User: The target is Ubiquitin-related modifier 1.

Target sequence: MSLPVKLEFLTNSCKSGGLDVIFGGERYHKISLESNTDGSPVKLRDLIKYIVDNMIKDEKDINVFLENGTIRPGILTLINDTDWELEGEEEYELEAGDVIAFTSTLHGG

Starting minibinder: GEEEQREIKESLERIAFAIPNYPILLEELKNSPEDFSREIRIIENVIRALLDFMEELAKESREEEKFLREAARIRREFERILAQ

Structure prediction before any mutation:
């Protein structure tokens, strides 16, 4: 059983170290996450791991996305148009059809 | 207790660090030659929801006045951008 999720990488044209650079310039992605074999919920942390393991091709670019084992503070993370802080951050339980958006600003660190 | 207050403070600090980036992003999108009308509306709603949440959580903090001042400053900047 797979869990379809849409990813959006919205970054405003700054190419130096921006999110679009490490994902080949594509803003929109459809992915499928594998359900956990024990029936436990698939969480946003599982999506973050998927992105790192499968979508970041150069290991040096991991630091563009992560800091201290989690999404960098300067990256704005939206879960269905809501800031992830309001949804439980990495503990958010993903649902089929969720739209997860990551947005980097010029000053987002 | 002390653990609860530490968790409240940490949450408020993360939100206060994150919110100022949203008005910056909003202004960048409004000035872009590309049509970001959908994203602009989403970001405006995000800013309001975060400010409302920050104000509500601040009521539970021992540093309530500090965080309410931060929220008010950010709300003024947001309103300035909306008036453009």
């Amino acid at each position: 059983m797979s869990l379809p999720v849409k990813l959006e990488f919205l970054t405003n044209s700054c190419k130096s170290g921006g999110l679009d650079v490490i994902f080949g310039g594509e803003r929109y992605h459809k992915i499928s996450l594998e359900s956990n074999t024990d029936g436990s919920p698939v969480k946003l942390r599982d999506l973050i791991k998927y992105i790192v393991d499968n979508m970041i091709k150069d290991e040096k670019d991991i630091n563009v996305f992560l800091e201290n084992g989690t999404i960098r503070p300067g990256i704005l993370t939206l879960i269905n148009d809501t800031d992830w802080e309001l949804e439980g951050e990495e503990e958010y339980e993903l649902e089929a059809g969720d739209v997860i958006a990551f947005t980097s600003t010029l000053h987002g660190g | 207790g002390e653990e609860e207050q530490r968790e409240i403070k940490e949450s408020l600090e993360r939100i206060a660090f994150a919110i100022p980036n949203y008005p910056i992003l909003l202004e960048e999108l409004k000035n872009s030659p590309e049509d970001f009308s959908r994203e602009i509306r989403i970001i405006e709603n995000v800013i309001r929801a975060l400010l409302d949440f920050m104000e509500e959580l601040a009521k539970e903090s021992r540093e309530e006045e500090k965080f309410l001042r931060e929220a008010a400053r950010i709300r003024r900047e947001f309103e300035r951008i909306l008036a453009q």

All structures and effects on binding here are a model's predictions, plausible but unmeasured. What does E34G+E39R do to the binder?

Reply: E34G+E39R ranks worse than the starting design, which stays as the template. Originally, binder E34 forms a salt bridge with target R27, and E39 touches target L10. The variant has no reliable placement, perhaps because it removes negative charge and adds positive charge near R27.

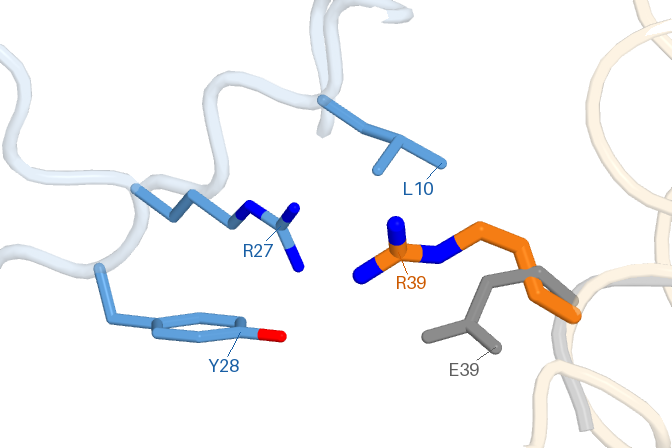
E39R overlaid on the template's pose near target L10, R27 and Y28, with the old side chain gray, the new one orange and target residues blue. Only one of the repeated predictions is pictured each time, with dashes for its possible hydrogen bonds; only those that persist from model to model count as bonds in the text.

User: What about R14Y+Y22R?

Reply: R14Y+Y22R is predicted to weaken binding. In the template, R14 pairs with target E85 and E89, while Y22 rests on target L76 and L78 and hydrogen-bonds to D83. The new contacts are uncertain. Arginine may suit those leucines poorly, though either change could be responsible.

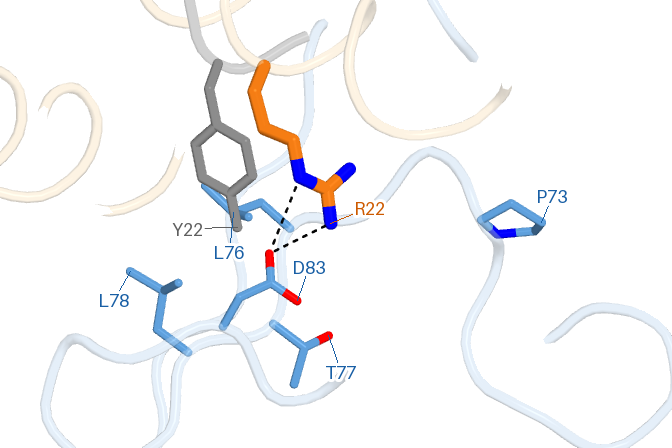
Y22R with target L76, L78 and D83.

User: And E39M alone?

Reply: E39M ranks worse. The binder adopts a different pose, with M39 against target L86, whereas E39 lies against L10. The glutamate may help set the binder's orientation.

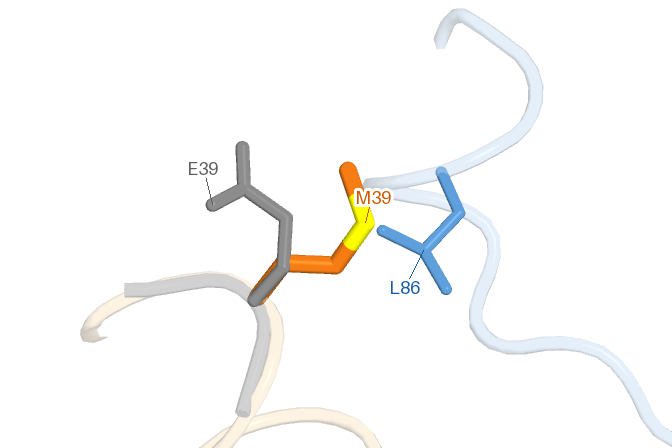
E39M beside target L86, with the old binder overlaid on the new pose.

User: How does I42G fare?

Reply: I42G is expected to reduce affinity greatly. I42, in the binder's second helix, leans on target D81, and the variant finds no dependable pose. Glycine removes that side chain and probably loosens the helix too.

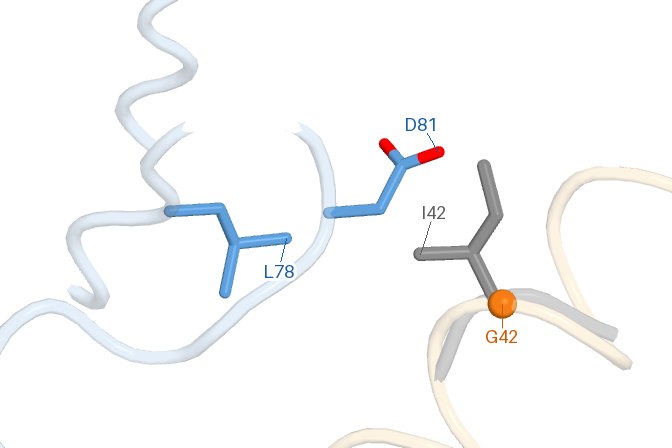
I42G on the template's pose, near target L78 and D81.

User: What happens with R14K+L50H?

Reply: R14K+L50H ranks far worse. Template R14 bridges to target E85 and E89, and L50 sits against target D83 and L86; the variant's placement is unclear. Since lysine keeps the charge, the more polar histidine is the likelier cause, but the pair cannot establish that.

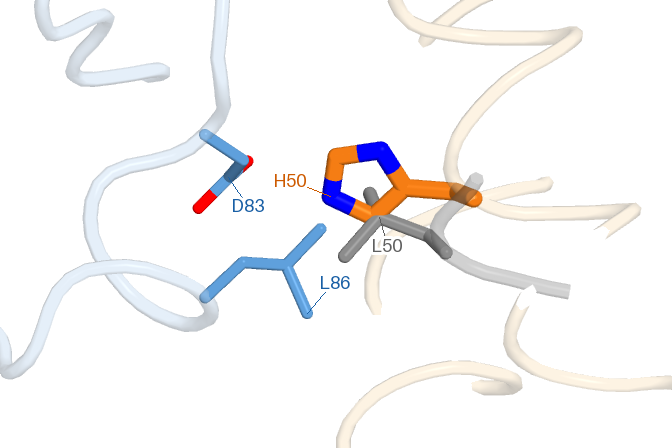
L50H with target D83 and L86.

User: And L25F+L29T?

Reply: L25F+L29T is computed to be highly unfavorable. In the binder's first helix, L25 meets target T103 and T105, while L29 has no consistent partner. No trustworthy pose emerges. The ring may crowd the interface, or threonine may destabilize the helix.

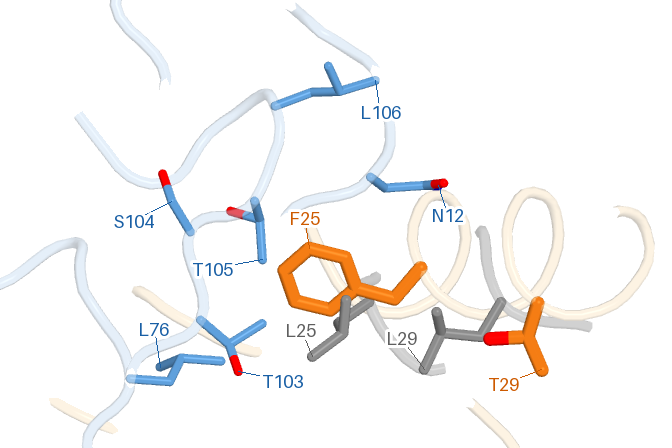
L25F+L29T on the template's pose, near target N12, T103 and T105.

User: What does Y22G+F36Y do?

Reply: Y22G+F36Y is predicted to diminish binding. Glycine removes the ring that meets target L76, L78 and D83, and tyrosine adds a hydroxyl where the binder's loop touches target L10 and R27. The new pose is uncertain, so lost packing is only a plausible explanation.

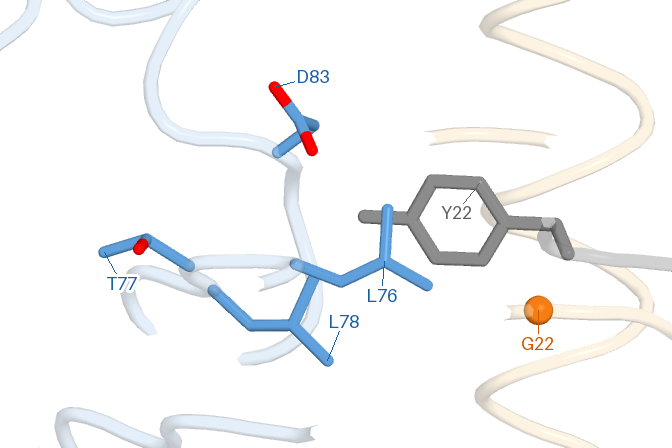
Y22G with target L76, L78 and D83.

User: How about L50Y?

Reply: L50Y ranks far worse. Leucine fits against target D83 and L86, but with tyrosine the binder cannot be placed reliably. This spot seems to prefer a compact, nonpolar side chain.

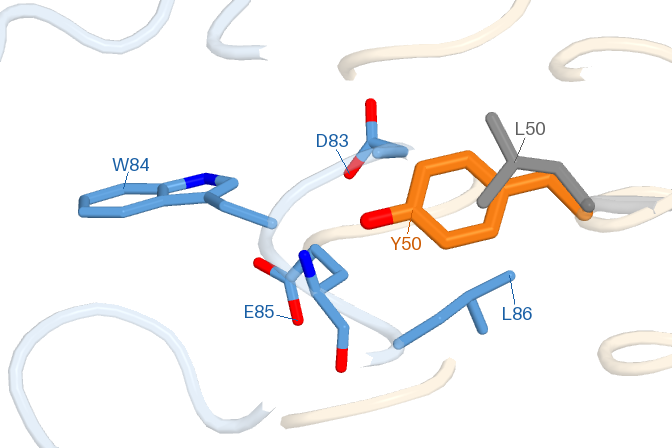
L50Y on the template's pose, near target D83 and L86.

User: And N21L+F36H?

Reply: N21L+F36H is computed to be unfavorable. Template N21 touches target L76, and F36 touches target L10 and R27. The variant sits differently, and neither new residue keeps a stable contact. Their separate effects are unknown.

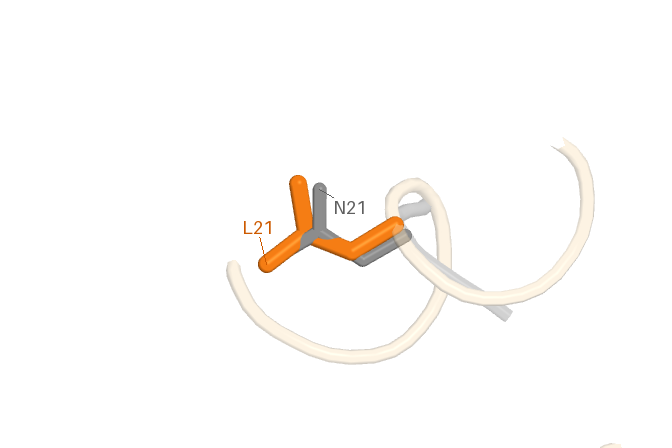
N21L with the old binder overlaid on the new pose and no target residue close enough to draw.

User: What about R14S?

Reply: R14S ranks about the same, and the template is unchanged. A hydrogen bond to target E85 replaces the salt bridges to E85 and E89, and binder I24 loses touch with target H107. Those bridges appear dispensable here, possibly because serine still engages E85.

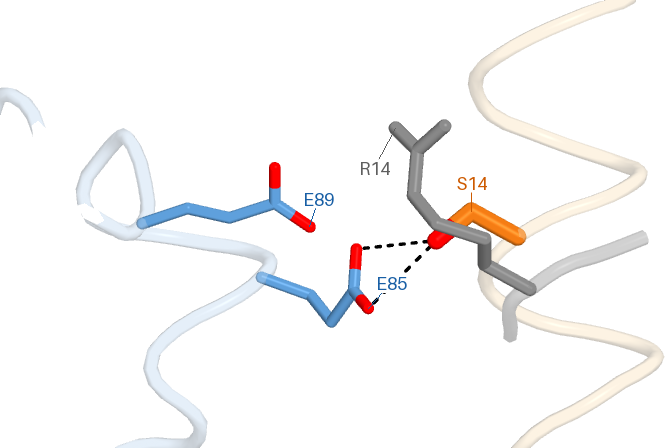
R14S with target E85 and E89.

User: How does E28R+F36Y compare?

Reply: E28R+F36Y is expected to reduce affinity. Template E28 lies against target L106, and F36 against target L10 and R27. The variant lacks a clear pose, so contacts do not explain the result. F36Y recurs here, but again with another change.

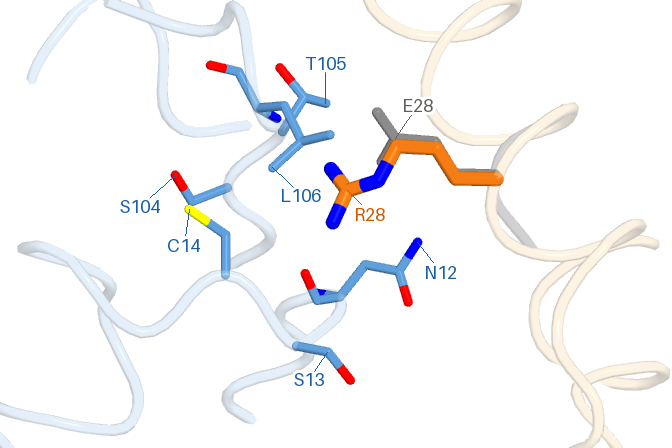
E28R on the template's pose, near target S13, C14 and L106.

User: What happens with S11R+Y22L?

Reply: S11R+Y22L is predicted to strengthen binding and becomes the template. Where S11 has no regular partner, R11 forms a salt bridge with target E85 and hydrogen-bonds to its backbone. L22 keeps target L76 but gives up L78 and D83. Binder N21 also leaves L76, and L25 leaves target T103 and T105. The new hold on an acidic patch may outweigh these losses, though either change could contribute.

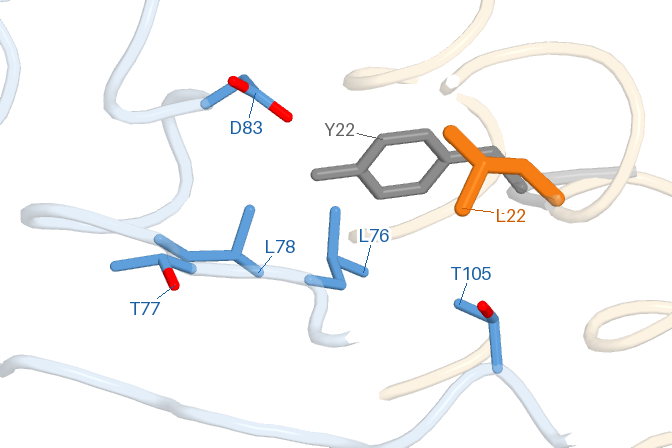
Y22L with target L76, L78 and D83.

User: And N21L+P23L?

Reply: N21L+P23L ranks better and is carried forward. Binder position 21 moves from target H107 to L106, a natural hydrophobic partner for leucine. Position 23 has no lasting contact either way, but replacing proline may steady the first helix. Binder L29 gains target N12, while F17 and E34 lose target P73 and R27, respectively. N21L appeared earlier in a lower-ranking pair, so its companion or the template seems to matter.

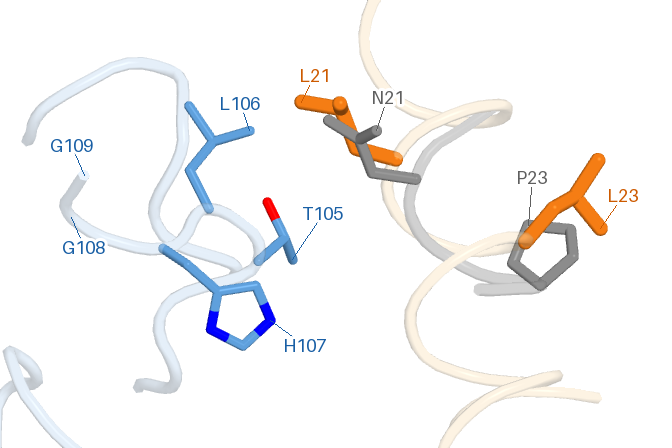
N21L+P23L with target T105, L106 and H107.

User: What does L50M+F53M do?

Reply: L50M+F53M is predicted to weaken binding sharply. Template L50 and F53 both cover target L86, with L50 also reaching D83. The variant has no convincing pose. Methionine is nonpolar but flexible, which suggests that shape matters here as well as hydrophobicity.

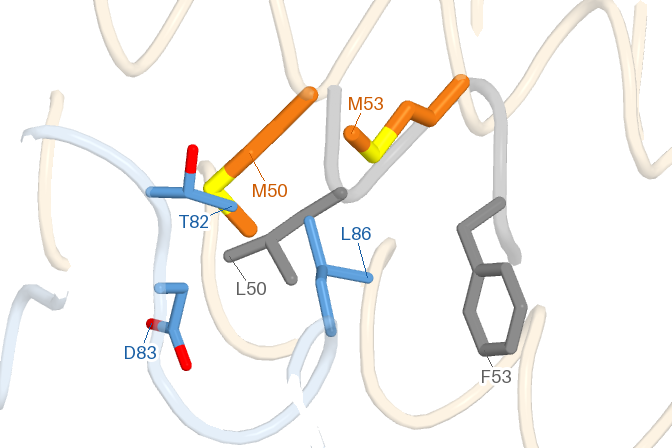
L50M+F53M with target T82, D83 and L86.

User: How about V46W?

Reply: V46W ranks far worse. Binder V46 nestles against target L78, and tryptophan leaves the placement unresolved. Its large ring probably does not fit between the second helix and the target.

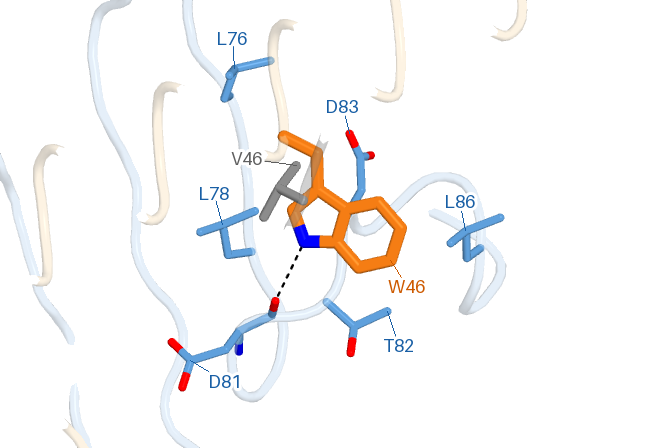
V46W with target L76, L78 and D83.

User: And R11S?

Reply: R11S is expected to reduce affinity greatly, so R11 stays. Without arginine's salt bridge and backbone hydrogen bond to target E85, no reliable pose remains. This single reversal indicates that the current template depends on R11, even though the starting design docks with serine there.

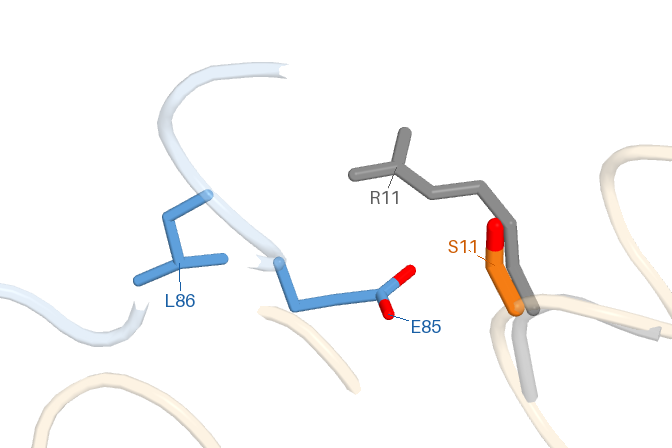
R11S on the template's pose, near target E85 and L86.

User: What about R14H+E28V?

Reply: R14H+E28V is computed to be strongly unfavorable. H14 loses the salt bridges to target E85 and E89 with nothing in their place. V28 settles on target L106, whereas E28 only grazes S13, C14 and H107, and binder L29 loses target N12. Losing E85, which serine retained, may matter, but the template differs and E28V could share the blame.

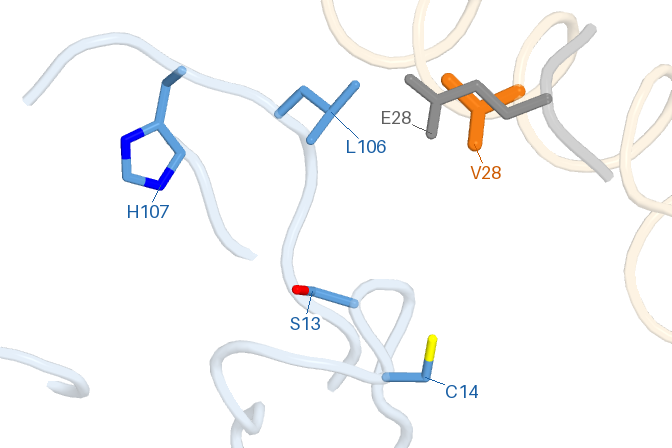
E28V with target S13, C14, L106 and H107.

User: How does L22I fare?

Reply: L22I is predicted to boost binding and becomes the template. Both side chains touch target L76, so the contact differences lie elsewhere. Binder L29 gains target T11, E39 and I43 gain target L10, and L25 and L29 leave target N12. Isoleucine branches nearer the backbone, which may subtly reseat the helices.

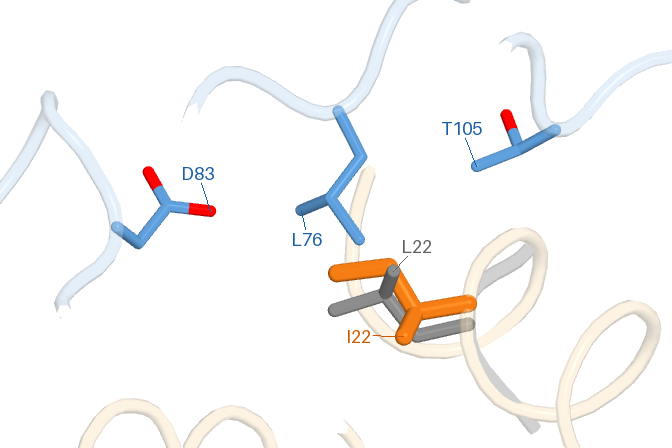
L22I with target L76, D83 and T105.

User: Which design ranks best overall, and what does this target want?

Reply: The best carries S11R+N21L+Y22I+P23L. It ranks far better than the start, and its interface is predicted with confidence.

Final sequence: GEEEQREIKERLERIAFAIPLILILLEELKNSPEDFSREIRIIENVIRALLDFMEELAKESREEEKFLREAARIRREFERILAQ

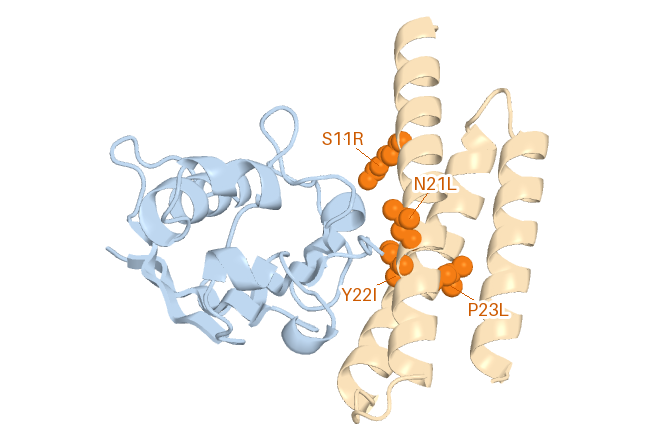
The whole final complex, with the target pale blue, the binder pale orange and side chains that differ from the start as orange spheres.

The predictions favor charge pairing around a closely fitted, largely hydrophobic center. On the binder's first helix, arginine at 11 holds target E85, with I15 packed alongside. R14 bridges to target E85 and E89, although serine is tolerated there in the starting design. Isoleucine at 22 is preferred to leucine against target L76. Leucine at 21, meeting target L106, is favored together with leucine in place of proline at 23.

On the second helix, the predictions favor keeping the original nonpolar shapes: I42 against target D81, I43 against L10, a small V46 against L78, and L50 and F53 over L86. Binder R38 pairs with target E8, though it also lies near the like-charged R27, and binder E39 pairs with that R27.

They argue against glycine at 42, bulky rings at 46 or 50, methionines at 50 and 53 together, replacing the glutamate at 39, and returning R11 to serine.